A binder for the YbaK/prolyl-tRNA synthetase associated region from Desulfurococcaceae faces a site of mixed chemistry. Aliphatic side chains, which favour burial, lie among charged residues and exposed backbone groups, which need polar partners in exchange for the water they lose. Here a 90-residue minibinder is mutated against this site, and each trial is compared with the parent sequence, the best design up to that point. All structures and effects on binding are computed, not measured.

Target sequence: MSRRGTPERVRGLLEEKGVWYRFYEFPEHTATVEAAVKQVGADPGRIIKTLILIDDEGNYVAAIIPGNKRLSLEKLSRIIGKKLRLARAREVEKATGYPVGAVPPVGHGLKTYVDREVLNVETVIGGGGSTHSLLEMRTKDLLALIQPTVSDIAE

Starting binder sequence: MKNVKLTEEEKKVVEEIAEKIKEIAEKNQGSPSSQSVLFDSGELSKLMRKAVKEGKISKENLKEGLKQYFKQFDEDADEWVEIFIEAILG

Co-folded model of the target and the binder:
């Protein structure tokens, strides 16, 4: 039972695994995709978001999609074979230990589905464990660590 | 009873922001409390920051106004509004 998600916890995981990462911390929040794009001043195509969902049996799953897309509940439900809804802010923290808007792409321990288009970039930038931080890592390392189902789940 | 009394100008700001939150939620097929609303709140974040910077409403009164607005529809509004406002305004 992991109690607390922090930037130090996710960075510690990556260091333990010997995985390259870049950590960004800002005086202003990065909880929105627009803010993340603005703060890094980088290719917006590398921004990803980690969304938490709950199925009709009460189980949590994660979906990683490009920041400029929306999750298709219909596509993901079809793949999983269960009805899904987006987790509420409190449920995100319960499921992952991280505040909403801060969930890193790794370290949450949930079964993960990754949108096919995430694989189009060599590095991805996602939540860094707080609402004022971002974490960049190589896409192939992300896949190796989380071993996700890669599918068409965005729209 | 410790309800914050909002001016008519503050109520107008709260209503404008609340309506945008609902629009974002509908667009994402989710509720106002979902993380996808927060992710897609870039324009909304600018609106909130501007209203606070210009003195149209304090951060505290915006928080309380949104809690009062959304409590009508969502018993958990106090919690998620607090989370969203702190994530955006710090």
């Amino acid at each position: 039972m992991s109690r607390r998600g922090t930037p130090e916890r996710v960075r510690g995981l990556l260091e333990e695994k010997g995985v390259w990462y870049r950590f960004y911390e800002f005086p202003e929040h990065t909880a929105t995709v627009e803010a993340a794009v603005k703060q890094v001043g980088a290719d917006p195509g590398r921004i990803i978001k980690t969304l938490i969902l709950i199925d009709d049996e009460g189980n949590y799953v994660a979906a990683i999609i490009p920041g400029n897309k929306r999750l298709s509940l219909e596509k993901l439900s079809r793949i999983i074979g269960k009805k899904l809804r987006l987790a509420r802010a409190r449920e995100v923290e319960k499921a992952t230990g991280y505040p909403v808007g801060a969930v890193p792409p790794v370290g949450h321990g949930l079964k993960t589905y990754v949108d096919r288009e995430v694989l189009n970039v060599e590095t991805v930038i996602g939540g860094g464990g707080s609402t004022h931080s971002l974490l960049e890592m190589r896409t192939k390392d992300l896949l190796a660590l989380i071993q996700p189902t890669v599918s068409d789940i965005a729209e | 009873m410790k309800n914050v009394k909002l001016t008519e100008e503050e109520k107008k700001v709260v209503e404008e922001i609340a309506e945008k939150i609902k629009e974002i939620a509908e667009k994402n097929q989710g509720s106002p409390s979902s993380q996808s609303v927060l992710f897609d709140s870039g324009e909304l974040s600018k609106l909130m920051r501007k209203a606070v910077k210009e003195g149209k409403i304090s951060k505290e009164n915006l928080k309380e106004g949104l809690k009062q607005y959304f409590k009508q529809f969502d018993e958990d509004a106090d919690e998620w509004v607090e989370i969203f406002i702190e994530a955006i305004l710090g």

Target residues are labelled as such, and all others belong to the binder. In the starting model, helix 2 meets the aliphatic surface through Q35, L38 and F39, while D40 and K46 form salt bridges with target K49 and E34, respectively. The preceding loop runs along target L86 to A89, helix 1 touches target R70, and helix 4 reaches target R90 and T131.

## Trial 1: S41Q

Relative to the parent sequence, S41Q greatly weakens the predicted association. S41, in helix 2, only grazes target T32, and the glutamine variant cannot be placed reliably on the target. There may be too little room for the longer side chain. Serine is retained.

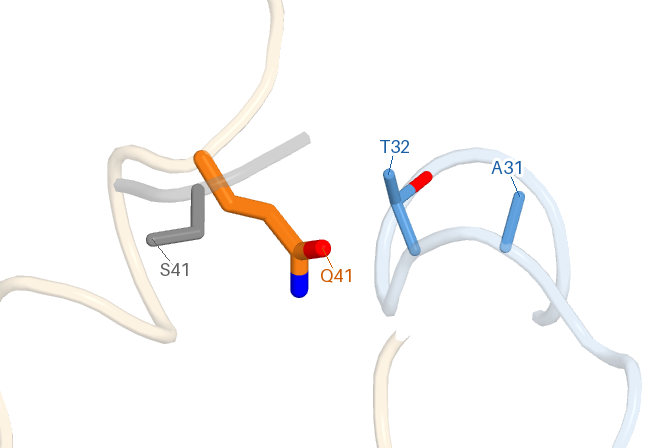
S41Q beside target A31 and T32, with the old side chain in gray, the new one in orange and target residues in blue. Dashes in these pictures mark polar contacts in a single prediction; the text counts only contacts that most of the models share.

## Trial 2: N28Q

N28Q is a predicted regression from the parent sequence. Both amides rest against target R70 from helix 1. Elsewhere, Q35 gains a hydrogen bond to the backbone of target A87, while S34 loses its packing against target L86. The extra methylene may shift the neighbouring loop unfavourably, and the mutation is discarded.

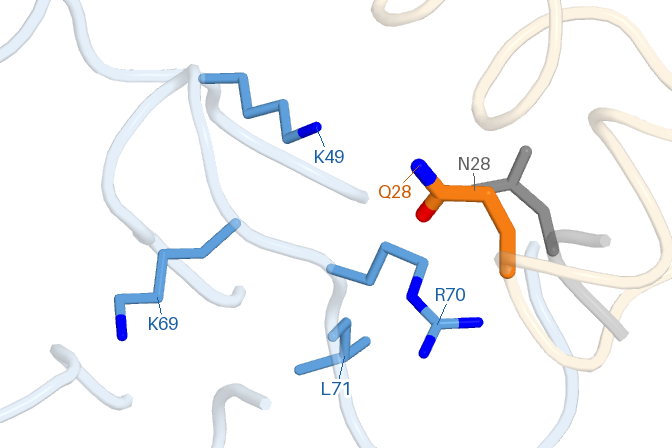
N28Q with target K49, K69, R70 and L71.

## Trial 3: E79D

Modelling E79D suggests essentially unchanged binding. The shorter acid in helix 4 keeps the salt bridge with target R90 but gives up packing against it, and E86 gains a backbone hydrogen bond to target H29. These differences appear to be minor or to cancel, and the parent sequence stands.

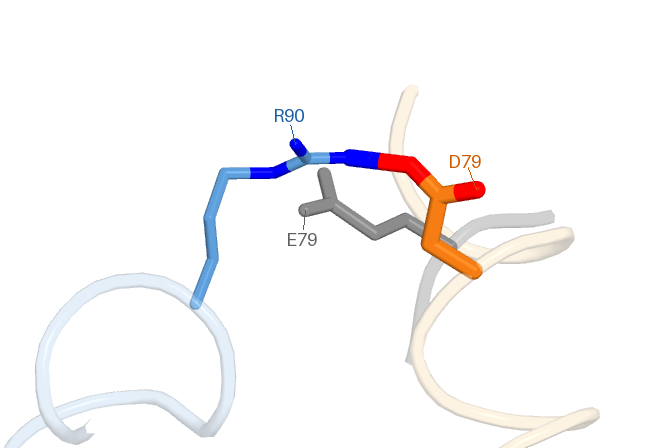
E79D with target R90.

## Trial 4: Q35D+S41T+A87P

With Q35D+S41T+A87P, interaction with the target is expected to be strongly disfavoured. In the parent sequence, Q35 lies against target L51 and V92 and hydrogen bonds to the backbone of target I52, S41 skims target T32, and A87 contacts target T131. The variant has no dependable binding mode. Proline could distort helix 4, and a branched threonine could crowd position 41, but the three effects cannot be separated. The variant is dropped.

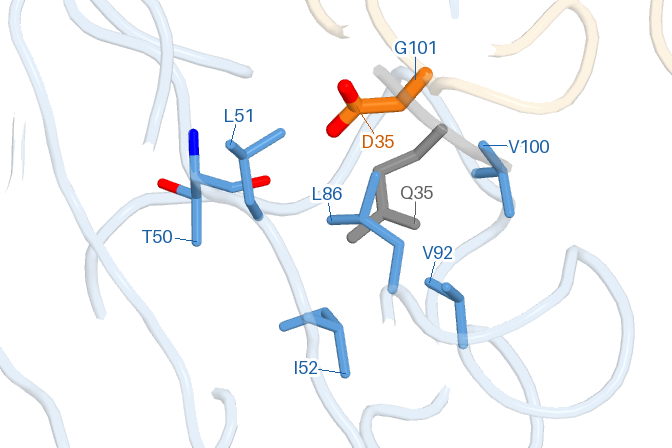
Q35D among target residues including L51, I52, V92 and V100.

## Trial 5: G42I

The predicted effect of G42I is to weaken binding sharply. G42 lies where helix 2 passes target T32 and E34, making only marginal contact, and no reliable complex emerges with isoleucine. Having no side chain probably lets glycine accommodate a close approach that a bulky residue obstructs. G42 stays.

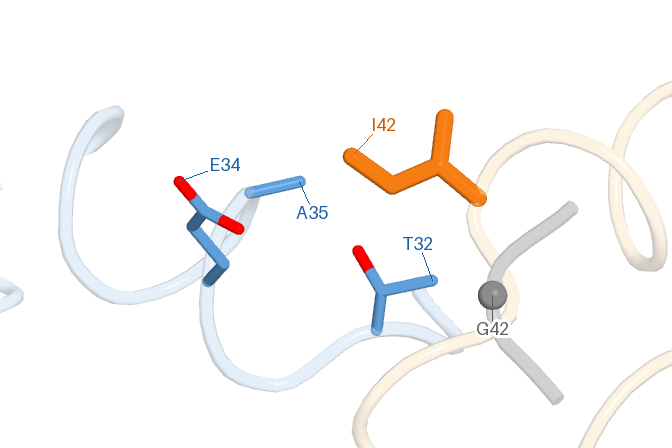
G42I with target T32, E34 and A35.

## Trial 6: E43R

Versus the parent sequence, E43R is predicted to bind about equally well. E43, in helix 2, makes a backbone hydrogen bond to target E34, whereas arginine finds no consistent partner. Reversing the charge near a target acid thus yields no new salt bridge, and the mutation is not adopted.

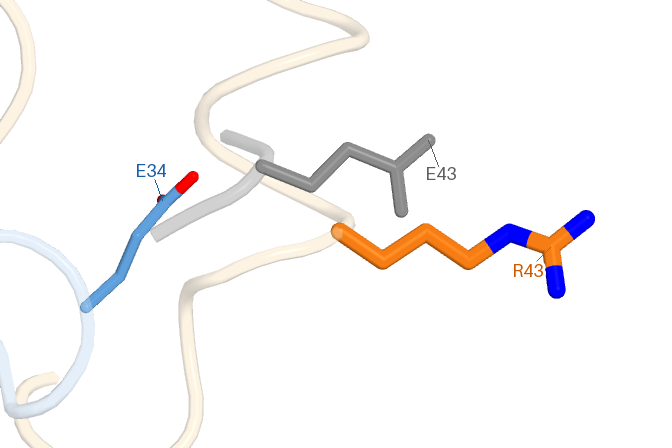
E43R with target E34.

## Trial 7: G30N+S36F+L38K

Relative to the parent sequence, G30N+S36F+L38K severely weakens the modelled association. Originally, loop residue G30 brushes target L86, S36 in helix 2 lightly touches target L51 and L86, and L38 sits against target A31 and V100. The variant's position on the target is uncertain. Lysine would bring a charge onto a nonpolar patch, and phenylalanine may be too large for position 36, though no mutation is tested alone. All three are discarded.

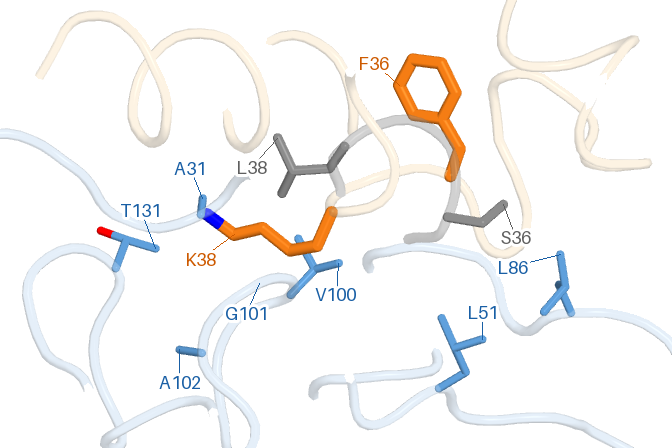
L38K and S36F, with the variant laid onto the earlier design's pose, among target residues including A31, L51, L86 and V100.

## Trial 8: S31Y+S33D+Q35D

S31Y+S33D+Q35D is a predicted improvement on the parent sequence. In the loop, S31 scarcely reaches target R88, whereas Y31 lies against both target R85 and R88. S33 already contacts target R88 and pairs with the backbone of target A89; D33 adds a salt bridge to that arginine and packs against the alanine, still hydrogen bonding to its backbone. D35 keeps contact with target L51, exchanges target V92 for target V100, and loses the hydrogen bond to target I52. S34 also gains a hydrogen bond to the backbone of target A87.

An aromatic ring and a carboxylate both suit an arginine-rich surface, which plausibly explains the gain, although the individual contributions are unresolved. This variant becomes the parent sequence.

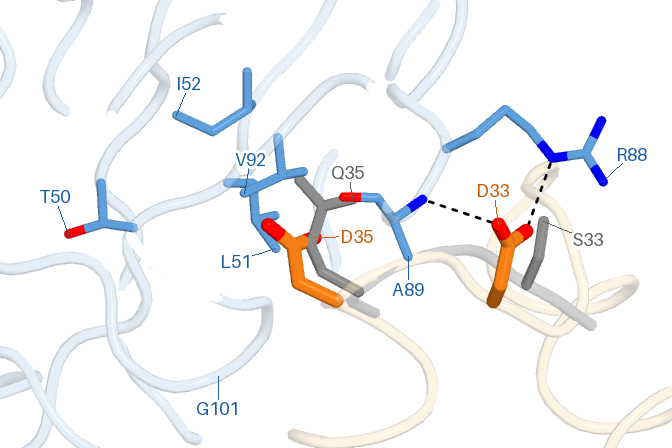
Q35D and S33D with target residues including L51, I52, R88 and A89.

## Trial 9: D33E+F39L+E79Q

Modelling D33E+F39L+E79Q suggests much poorer binding. In the parent sequence, D33 and E79 pair with target R88 and R90, respectively, while F39 packs against target K49, L51 and G101 and shares a backbone hydrogen bond with target V33. No convincing complex is obtained for the variant. Leucine may underfill the space left by the ring, and glutamate may overreach at position 33, while glutamine removes a charge. The cause is not isolated, and the set is rejected.

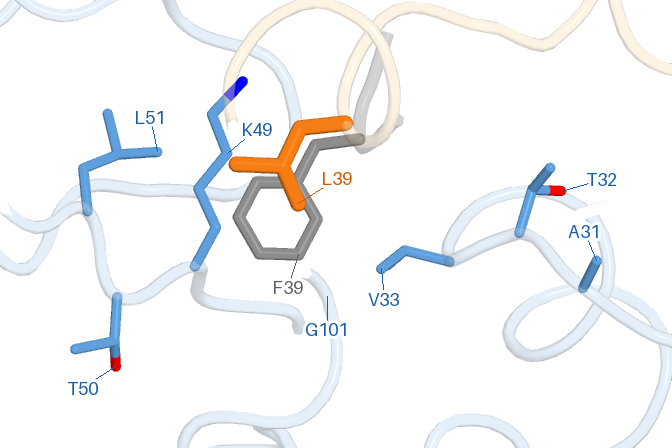
F39L among target residues including V33, K49, L51 and G101.

## Trial 10: E79V

With E79V, interaction with the target is expected to be largely unaffected. Valine loses the salt bridge to target R90 and makes no lasting contact. Meanwhile, D40 switches from target K49 to target R70, E86 meets target H132, and A87 loses a backbone hydrogen bond to target H29. The charge at position 79 seems dispensable, making E79Q a less likely cause of the loss in trial 9. The parent sequence is unchanged.

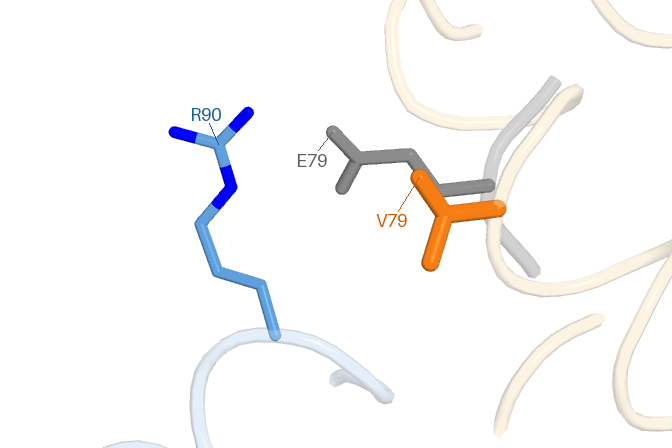
E79V with target R90.

## Trial 11: S36A

The predicted effect of S36A is to strengthen binding. Like serine, alanine only brushes target L51 and L86. Nearby, D35 gains a hydrogen bond to the backbone of target I52, and D40 moves from target K49 to target R70. Hydrogen bonds from S34 to target A87 and from I88 to target H29 are lost. Alanine may help by stabilising helix 2 and removing a hydroxyl from between two leucines. S36A is carried forward.

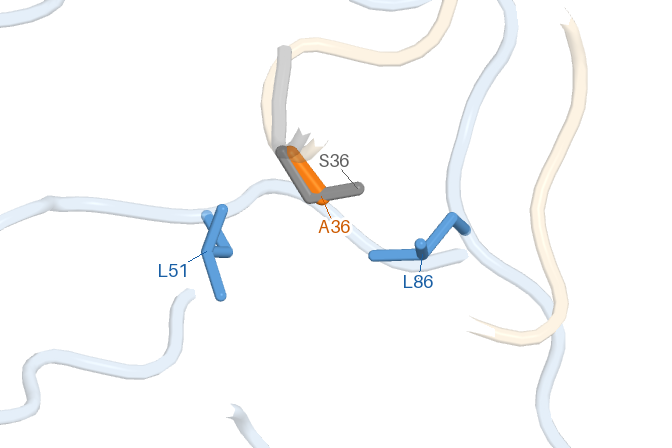
S36A with target L51 and L86.

## Trial 12: K59E

Versus the parent sequence, K59E is predicted to bind better. Neither residue at this helix 3 position has a stable contact with the target. Elsewhere, D33 gains a backbone-to-backbone hydrogen bond with target A89, S34 recovers its bond to target A87, and D40 again pairs with target K49, while D35 and I83 lose contact with target V100. A more negative binder may suit this largely basic site, but the contacts offer no direct explanation. K59E joins the parent sequence.

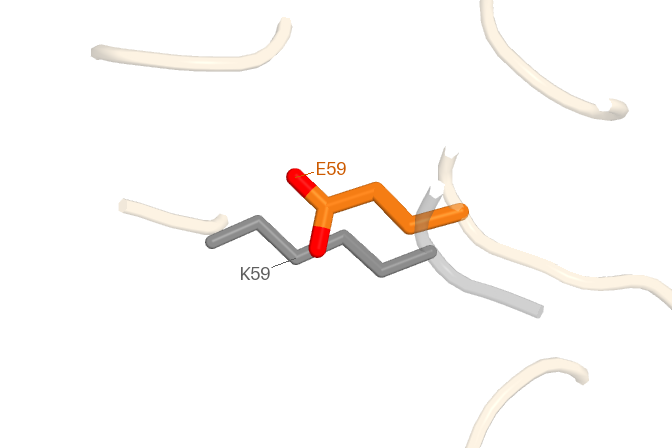
K59E, with no target residue close enough to be drawn.

## Trial 13: Q29K+K46E+I88S

Relative to the parent sequence, Q29K+K46E+I88S greatly weakens the computed association. Loop residue Q29 rests against target L73, which lysine only grazes. K46E replaces the salt bridge partner of target E34 with a like charge, and I88S loses both packing and a backbone hydrogen bond between helix 4 and target H29. The backbone bond between F39 and target V33 also disappears, as does the bond from S34 to target A87. The interface appears to loosen at several points, with no single mutation demonstrably responsible. None is kept.

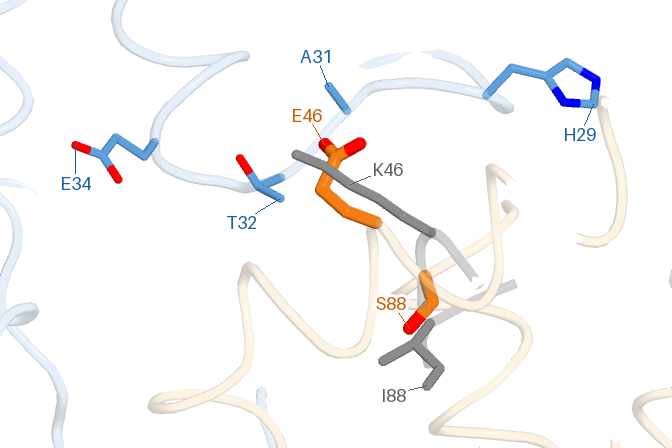
I88S and K46E with target H29, A31, T32 and E34.

## Trial 14: D33F

D33F is a large predicted regression from the parent sequence. Phenylalanine preserves the backbone pairing with target A89 but loses the other hydrogen bond to that residue, the salt bridge with target R88 and the packing against both. S34 also releases target A87. A new salt bridge between D76 and target R88 evidently does not compensate. This single mutation suggests that a compact, polar side chain serves position 33 much better than aromatic bulk, and D33 is retained.

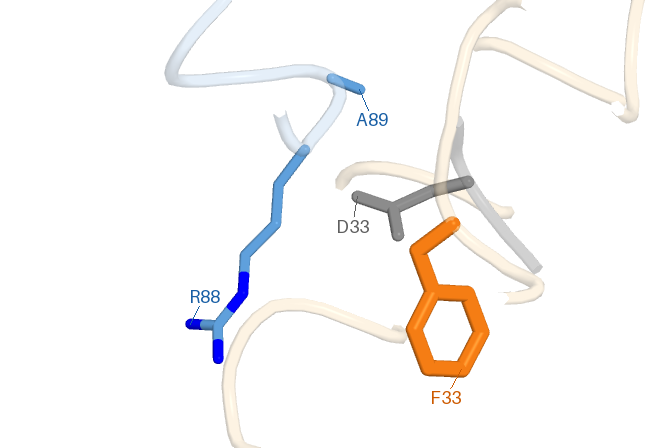
D33F with target R88 and A89.

## Trial 15: D35N+D74P+W80F

Modelling D35N+D74P+W80F suggests far poorer binding. The binder adopts a different pose, in which N35 contacts target I47 and the backbone of target I48 in place of target L51 and I52. Proline removes the salt bridge between loop residue D74 and target R88, and F80 in helix 4 lacks the faint contact of W80 with that arginine. Losing two acids or altering the binder's own packing could each contribute. The variant is set aside.

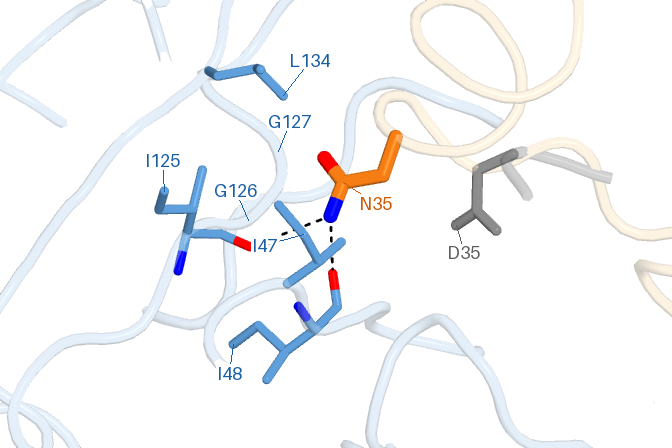
D35N, with the old binder laid onto the new pose, among target residues including I47, I48, I125 and L134.

## Trial 16: E19K

With E19K, interaction with the target is expected to stay about the same. Neither side chain engages the target from helix 1, although I88 loses its packing against target H29. Tolerance of this reversal argues against net charge alone explaining the effect of K59E. The mutation is not adopted.

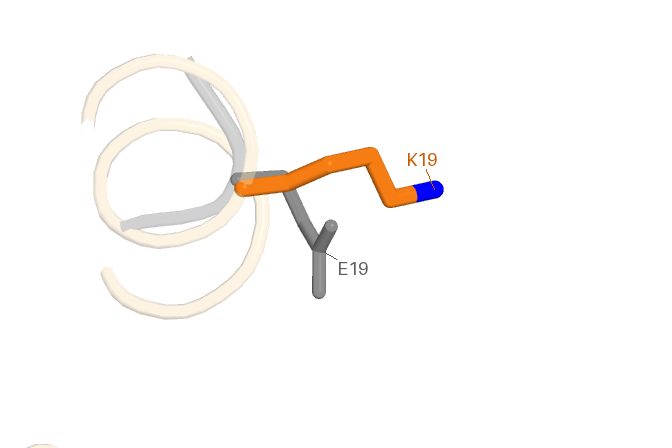
E19K, with no target residue close enough to be drawn.

## The final design

The best design carries S31Y+S33D+Q35D+S36A+K59E. It is predicted to bind far better than the starting sequence, and its interface is modelled with confidence.

Final binder sequence: MKNVKLTEEEKKVVEEIAEKIKEIAEKNQGYPDSDAVLFDSGELSKLMRKAVKEGKISEENLKEGLKQYFKQFDEDADEWVEIFIEAILG

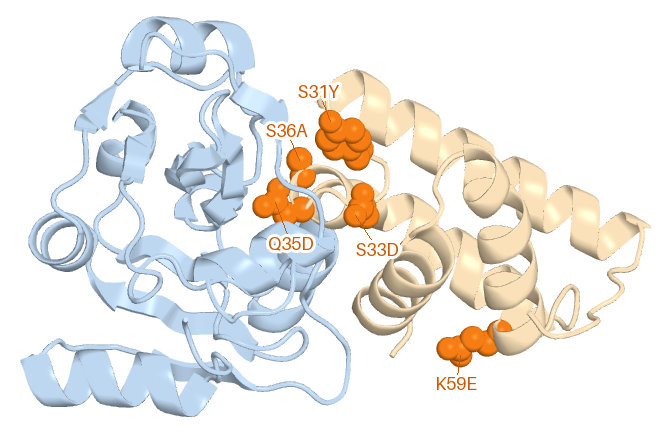
The final complex, with the target in pale blue, the binder in pale orange and side chains that differ from the start as orange spheres.

The predictions favour a loop that complements target R85 to A89, with aspartate at position 33 engaging target R88 and the adjoining backbone. Tyrosine at 31 and aspartate at 35 belong to the favoured combination, though neither is tested alone. In helix 2, the preferred designs hold nonpolar L38 and F39 against target V100 and L51, with small residues around them: alanine at 36, serine at 41 and glycine at 42. They also keep K46 opposite target E34, D74 opposite target R88 and I88 against target H29, although support for these, as for L38 and F39, comes only from combined mutations. Glutamate is favoured at 59 for unclear reasons, while positions 19, 43 and 79 tolerate the substitutions tried.

The predictions argue most directly against an aromatic ring at 33, added bulk at 41 or 42 and a longer amide at 28. More tentatively, they disfavour a charge at 38, an acid at 46 and proline at 74 or 87.